# Reading a minibinder interface, substitution by substitution

The target, an HTH marR-type domain-containing protein from Actinomycetes: MASKKMGVSTTGDWDTWLRFFATGLAASARDTEARLLELLAVQTRSKERIRQARLRADNAMRLVDFALDRPIFTVRQVERALEVTCPRANSLVRQLVDLGILRQFDEGSCSREFAAPDVVAVLLRP

The starting design, a 64-residue minibinder: RRREVSLLAWRALIRALQRSARNGRDDERVTRALRLFVFFQFAARNGGDDVDDEIEAAAREIEQ

In silico complex, binder last:
């Protein structure tokens, strides 16, 4: 099984394929680790802003956590997830927009959407 | 299409992590979702959109 003799070493042989696959997979794993650490920093920073603003913290903190796995959402989705009324969901979203945690997303939809731009950036970073 | 698959894989991972943290113990869904998200990133970097349907199905299964 001696496959060490190679005329042109740049062909798609086993050593080249294994190196390509292993290198690519390792890079993807490191990138995933980095994204998770960035997400933790976003969560921590967002919750600290809520504390410093002296908001009623329980629902505002829950909205931050909701946005981690659903960083683009509607007020109706907040109503359902947090089990709050429409006026209360609107108030919570506006409070977090004022803190810079959320942003109203004005493009192209019949229903208004909001985003957590720092979470979106973590997910979609190249 | 790729964005939607990204969001599903992300959501499966973050929800599995949140569940593990609430329970105070390891959750095998975390390992499955992590492998899935890492593989999705690898496939996306190499232009492999022919596996997007399989990734979507796996993400939905993990959340069950």

The site is mostly helical. The binder's first helix lies against target Leu39, Leu68 and Leu123, beside the charged pair Asp69 and Arg70. Its second helix follows the target from Phe21 to Arg35, over a mix of nonpolar, small and polar residues.

All structures and binding outcomes here are computational estimates, and none has been measured. Each variant is built on and compared with the current lead, initially the starting design. Substitutions always refer to the binder.

## 1. What do p.Trp10Ala and p.Asn46Ala do together?

Prediction: The variant ranks far worse. Trp10 rests against target Leu39 and Leu123 and hydrogen-bonds to the Leu68 backbone, while Asn46 only grazes target Phe20. No reliable binding arrangement emerges for the alanines. Losing the large indole ring plausibly matters, but the pair hides each substitution's share.

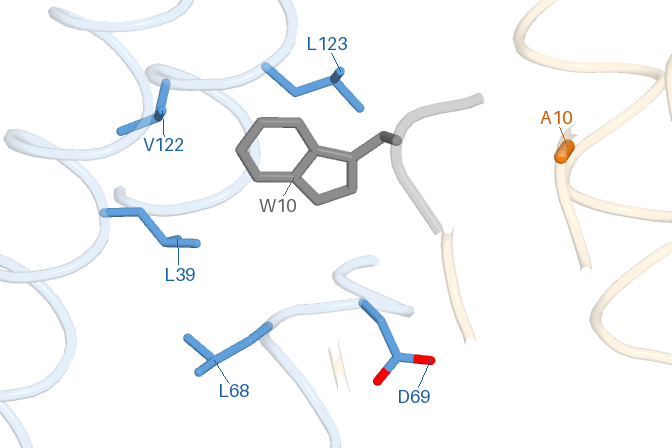
p.Trp10Ala overlaid on the earlier pose near target Leu39, Leu68 and Leu123, with the old side chain gray, the new one orange and target residues blue. Here and below, any dashes link polar atoms that lie close in one sampled model; the description keeps to bonds found in a majority of the models.

## 2. How does p.Leu13Ile fare?

Prediction: A weaker binder is expected. Leu13, in the first helix, only brushes target Leu36, so its contacts explain little. Isoleucine branches closer to the backbone and may suit the helix less well.

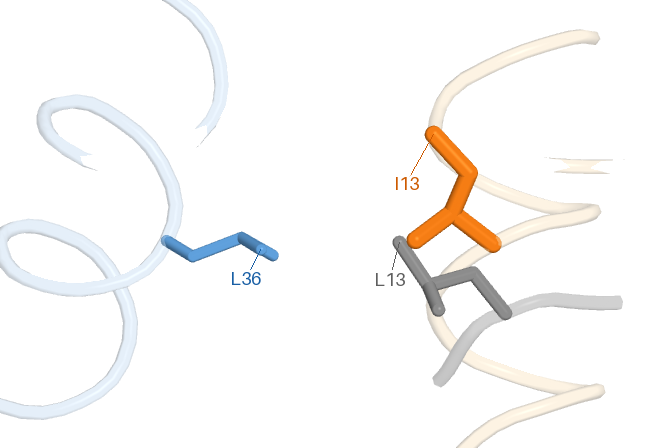
p.Leu13Ile beside target Leu36.

## 3. What about p.Arg15Val with p.Gln41Glu?

Prediction: This pair ranks much worse. Arg15 forms a salt bridge with target Asp69, though it also sits near the positive Arg70. Gln41 hydrogen-bonds to target Asp31, which could repel a glutamate. The variant's placement is uncertain, and neither substitution can be singled out.

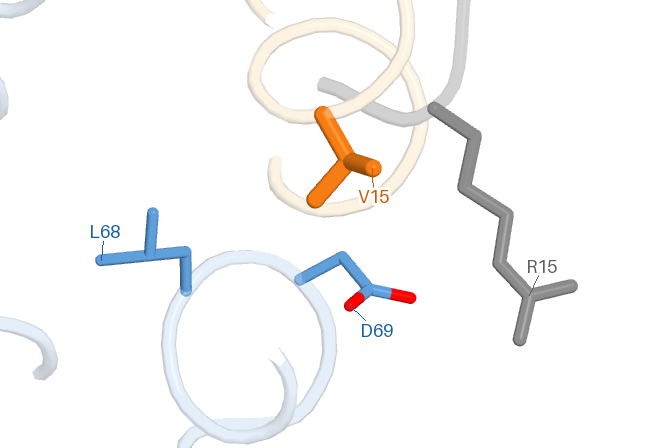
p.Arg15Val overlaid on the earlier pose, with target Leu68 and Asp69.

## 4. What happens with p.Phe42Glu?

Prediction: Expect a far weaker binder. From the second helix, Phe42 covers target Phe21, Gly24 and Leu25, with a backbone hydrogen bond to Ser28. Glutamate probably fails to settle here because it replaces a broad ring with a charge that nonpolar neighbours cannot stabilize.

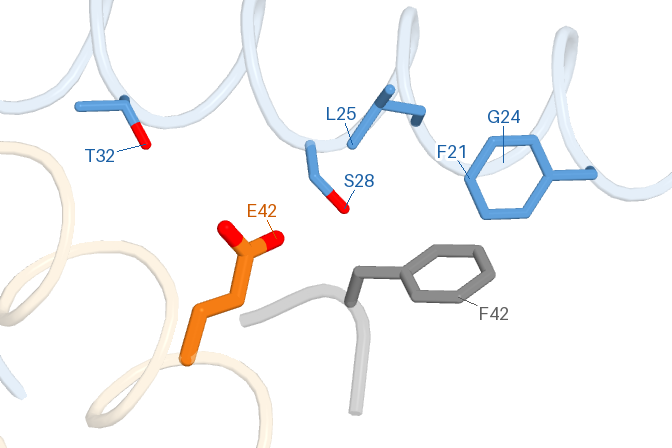
p.Phe42Glu overlaid on the earlier pose, with target Phe21, Gly24, Leu25 and Ser28.

## 5. How do p.Arg3Lys and p.Arg11His fare together?

Prediction: They rank far worse. Arg3 has no lasting contact with the target, whereas Arg11 lies against target Asp69, near Arg70. The shorter, mostly neutral histidine is the likelier cause, though this pair cannot establish that.

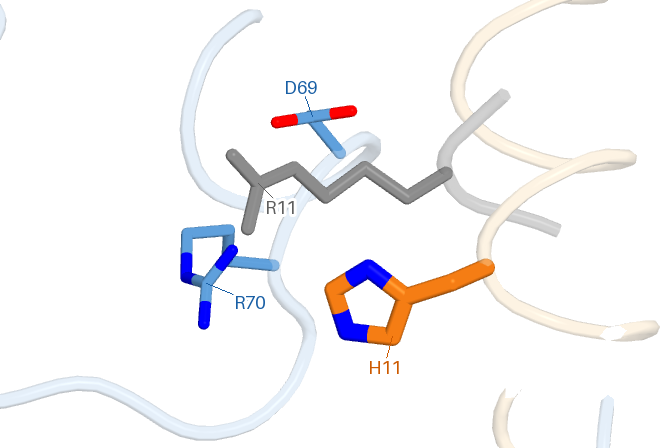
p.Arg11His with target Asp69 and Arg70.

## 6. What does p.Leu34Val change?

Prediction: The ranking is about the same, and the variant is not carried forward. Leu34, in the second helix, skims target Thr32, and the shorter valine loses that touch. Elsewhere, binder Leu17 gains contact with target Leu36. Position 34 appears peripheral.

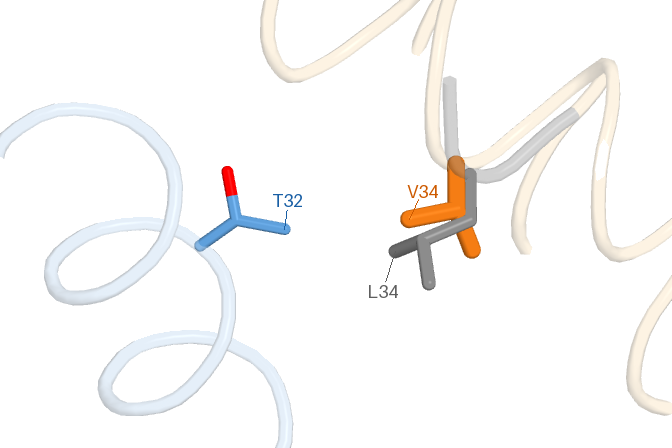
p.Leu34Val beside target Thr32.

## 7. What comes of p.Ile14Lys plus p.Phe37Glu?

Prediction: The result is expected to be a much weaker binder. Ile14 nestles against target Leu39, Leu68 and Asp69, and Phe37 against target Thr32 and Arg35. Both substitutions trade hydrophobic packing for charge. Despite opposite charges nearby, no convincing complex forms, and either could be responsible.

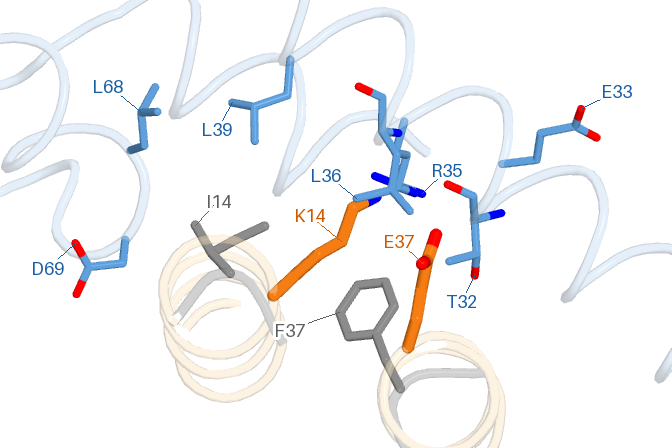
p.Ile14Lys and p.Phe37Glu overlaid on the earlier pose, with target Thr32, Arg35, Leu39, Leu68 and Asp69.

## 8. Where does p.Asn46Ser land?

Prediction: It ranks worse. Asn46, in the second helix, has only a glancing contact with target Phe20. Serine is shorter and may lose it, but so faint a contact hardly explains the decline.

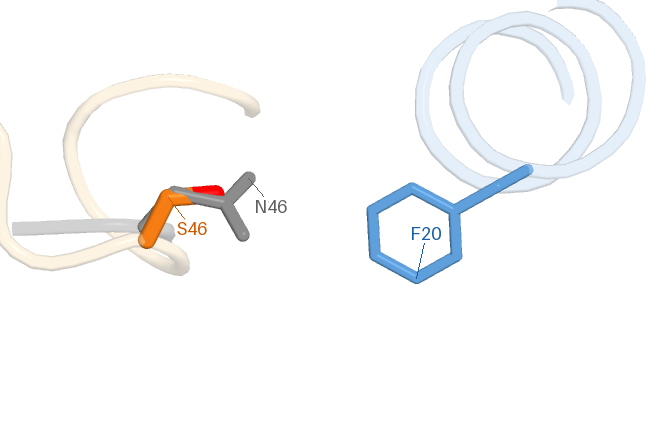
p.Asn46Ser beside target Phe20.

## 9. What is the effect of p.Ser6Asn?

Prediction: The variant is expected to be a weaker binder. Ser6, early in the first helix, just reaches target Leu123. Asparagine's position is unresolved, but its polar amide may be a poor partner for that leucine.

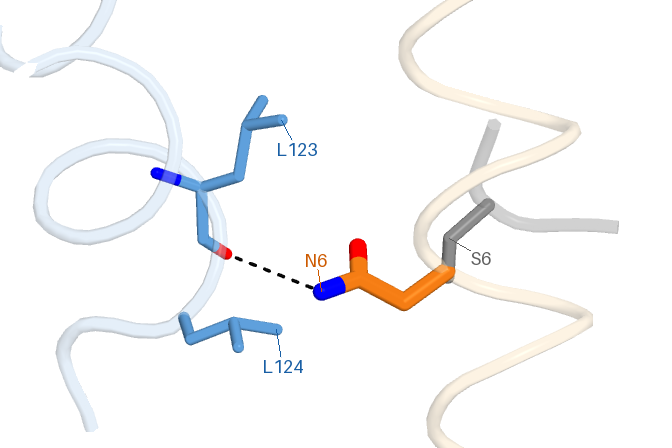
p.Ser6Asn with target Leu123 and Leu124.

## 10. And p.Ser6Arg?

Prediction: This also ranks worse. Arginine offers much more reach than serine toward target Leu123, but it ends in a charge and yields no dependable pose. Length alone does not seem to help beside this hydrophobic residue.

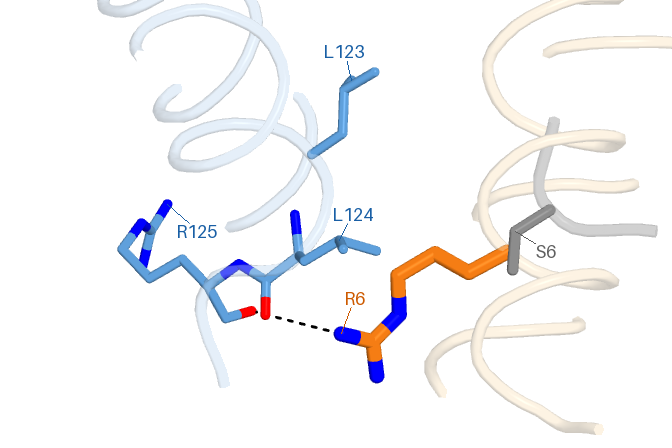
p.Ser6Arg with target Leu123, Leu124 and Arg125.

## 11. How does p.Gln41Trp compare?

Prediction: It ranks far worse than the current lead. Glutamine's flexible amide hydrogen-bonds to target Asp31 from the second helix. A bulky, rigid tryptophan may both disrupt that bond and crowd the opposing helix.

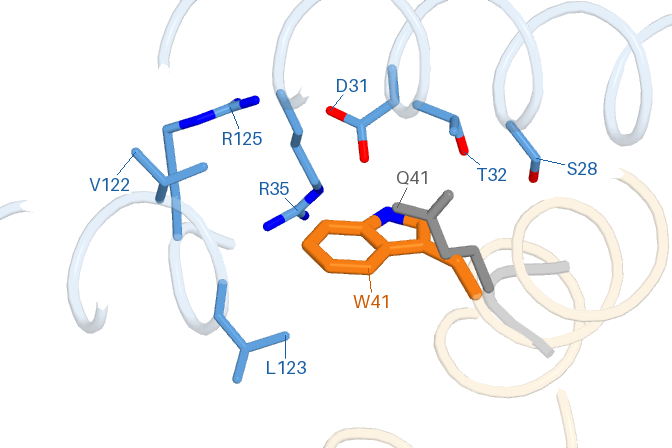
p.Gln41Trp overlaid on the earlier pose, with target Ser28, Asp31, Thr32 and Arg35.

## 12. What follows from p.Arg45Ala?

Prediction: A far weaker binder is expected. Arg45 reaches from the second helix to hydrogen-bond with the backbone of target Gly24. Alanine's methyl group can do nothing comparable, suggesting that this long polar side chain helps anchor the helix.

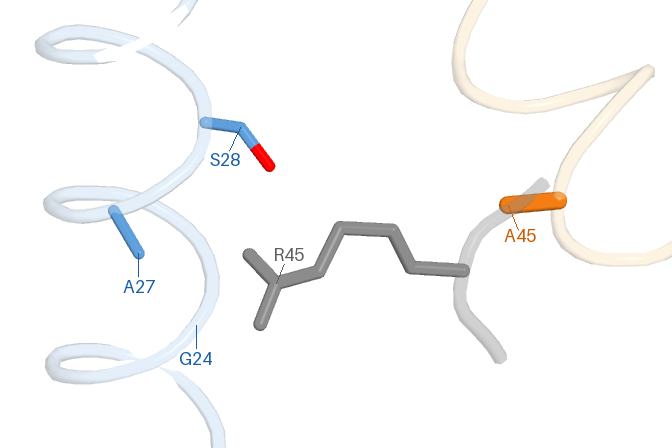
p.Arg45Ala overlaid on the earlier pose, with target Gly24, Ala27 and Ser28.

## 13. What do p.Arg11Trp and p.Phe42Leu do together?

Prediction: The combination ranks much worse. Tryptophan removes the positive charge beside target Asp69, while leucine offers less surface than Phe42 to target Phe21, Gly24 and Leu25. Either could matter, so leucine's own effect remains unknown.

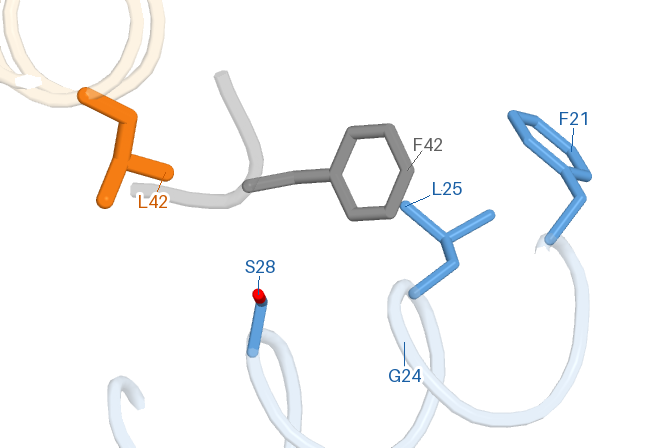
p.Phe42Leu overlaid on the earlier pose, with target Phe21, Gly24, Leu25 and Ser28.

## 14. How does p.Arg15Ser fare?

Prediction: It ranks better and becomes the current lead. Serine still touches target Asp69, giving up the salt bridge but also removing a positive charge near target Arg70. Binder Trp10 gains contact with target Asp69, Arg11 with target Arg70, and Leu17 with target Leu36.

Less repulsion and closer seating of the first helix may outweigh the lost bridge. The earlier decline with valine here could therefore reflect valine's branched shape or the accompanying p.Gln41Glu.

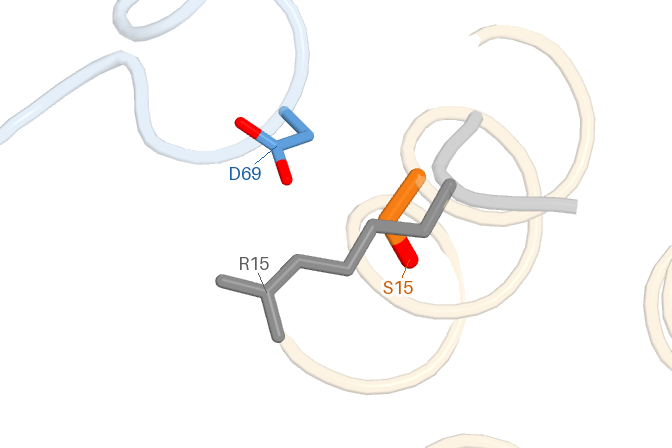
p.Arg15Ser beside target Asp69.

## 15. What about p.Ser6Leu?

Prediction: This is expected to be a stronger binder, and it joins Ser15 in the current lead. Leucine turns serine's marginal touch on target Leu123 into real packing, although binder Trp10 loses contact with target Val122, and Phe37 with target Leu123. Since asparagine and arginine rank worse here, albeit on the starting design, hydrophobic character is the likely benefit.

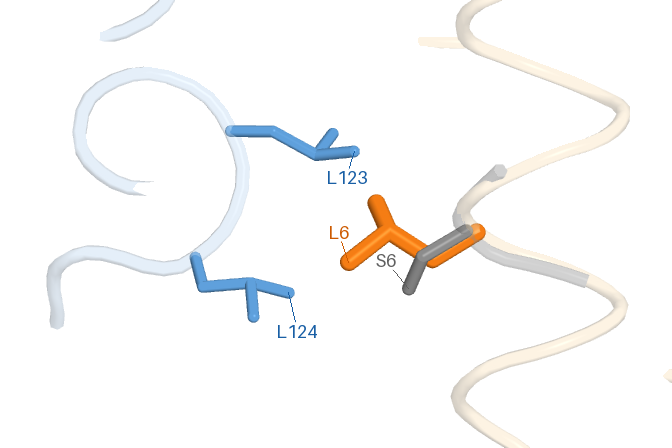
p.Ser6Leu with target Leu123 and Leu124.

## 16. What happens with p.Arg11Leu?

Prediction: The variant ranks far worse. Arg11 now lies along target Asp69 and Arg70, and leucine leaves no well-defined complex. This isolates position 11: despite the like charge nearby, arginine's length and polar tip appear to suit this charged surface.

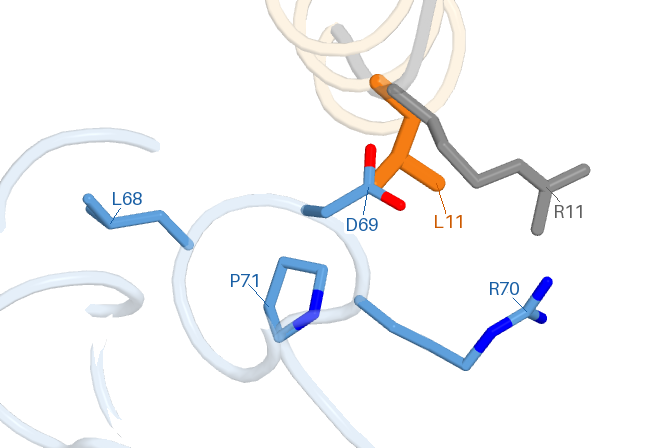
p.Arg11Leu with target Leu68, Asp69, Arg70 and Pro71.

## 17. How do p.Leu7Tyr and p.Trp10His fare together?

Prediction: Expect a much weaker binder. Leu7 meets target Leu123, while Trp10 spans target Leu39, Asp69 and Leu123 and hydrogen-bonds to the Leu68 backbone. Tyrosine adds bulk and histidine offers a smaller, more polar ring. Both may disturb this hydrophobic cluster, but their effects are inseparable here.

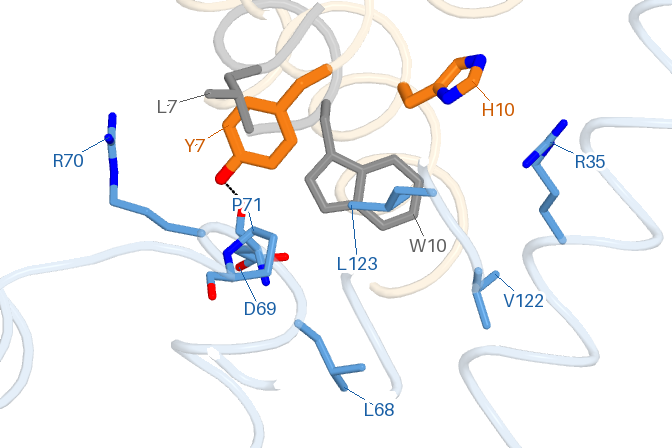
p.Leu7Tyr and p.Trp10His with target Leu68, Asp69, Val122 and Leu123.

## 18. What comes of p.Arg3Gln plus p.Gly48Tyr?

Prediction: The pair ranks better, and both enter the current lead. Neither original residue holds a steady target contact. Gln3 now brushes target Leu124, Tyr48 reaches from a loop to lie against target Lys4, and binder Asn46 settles onto target Phe20. An aromatic ring can pack well along lysine's hydrocarbon chain, but the gain cannot be assigned to either substitution alone.

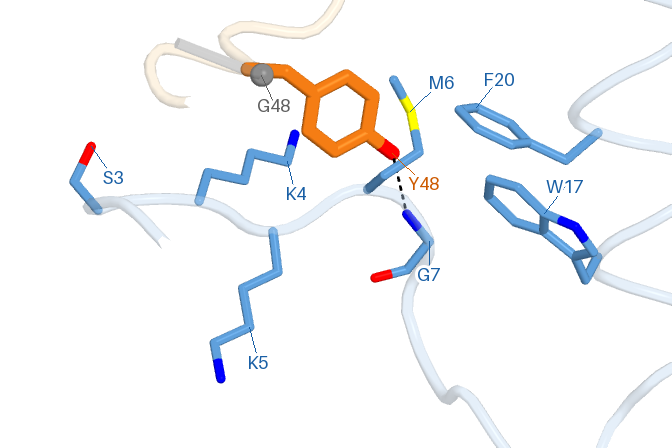
p.Gly48Tyr with target Lys4, Lys5, Trp17 and Phe20.

## 19. What do p.Arg11Gln and p.Val38Phe do together?

Prediction: They rank far worse. Glutamine shortens and neutralizes the side chain facing target Asp69 and Arg70. Val38 fits against target Ser28, Ala29 and Thr32, where phenylalanine may be too large. With no trustworthy pose and both positions changed, the cause stays open.

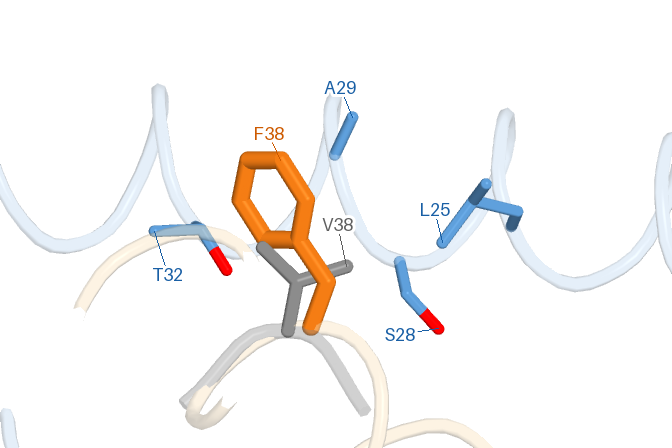
p.Val38Phe with target Leu25, Ser28, Ala29 and Thr32.

## What this target wants from a binder

The best design is variant 18, carrying p.Arg3Gln, p.Ser6Leu, p.Arg15Ser and p.Gly48Tyr. It ranks far better than the start, with a confidently predicted interface.

Its sequence: RRQEVLLLAWRALISALQRSARNGRDDERVTRALRLFVFFQFAARNGYDDVDDEIEAAAREIEQ

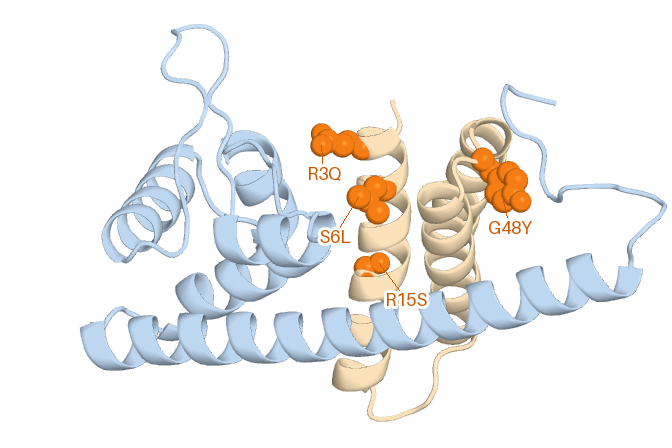
The final complex, with the target pale blue, the binder pale orange and side chains that differ from the start as orange spheres.

On the binder's first helix, the predictions favor hydrophobic side chains at Leu6, Leu7, Trp10, Ile14 and Leu17, covering target Leu123, Leu39, Leu68 and Leu36. Facing target Asp69, they favor a long, charged Arg11 and a small, neutral Ser15. Binder Gln18 adds a hydrogen bond to the target Asp65 backbone.

On the second helix, they favor aromatic Phe42 over target Phe20 to Leu25, with Phe37 and compact Val38 against target Thr32. Arg45 supplies polar reach, now hydrogen-bonding to target Ser28 and forming a salt bridge with Asp31. Binder Asn46 and Tyr48 extend the interface to target Phe20 and Lys4. Evidence for positions 3, 7, 10, 14, 37, 38 and 48 is less direct, since they change only in pairs.

The predictions argue against charge at position 42, larger polar residues at 6, tryptophan at 41, and shortening Arg11 or Arg45. Even modest swaps at Leu13 and Asn46 rank worse, so a faint contact does not make a position free to change.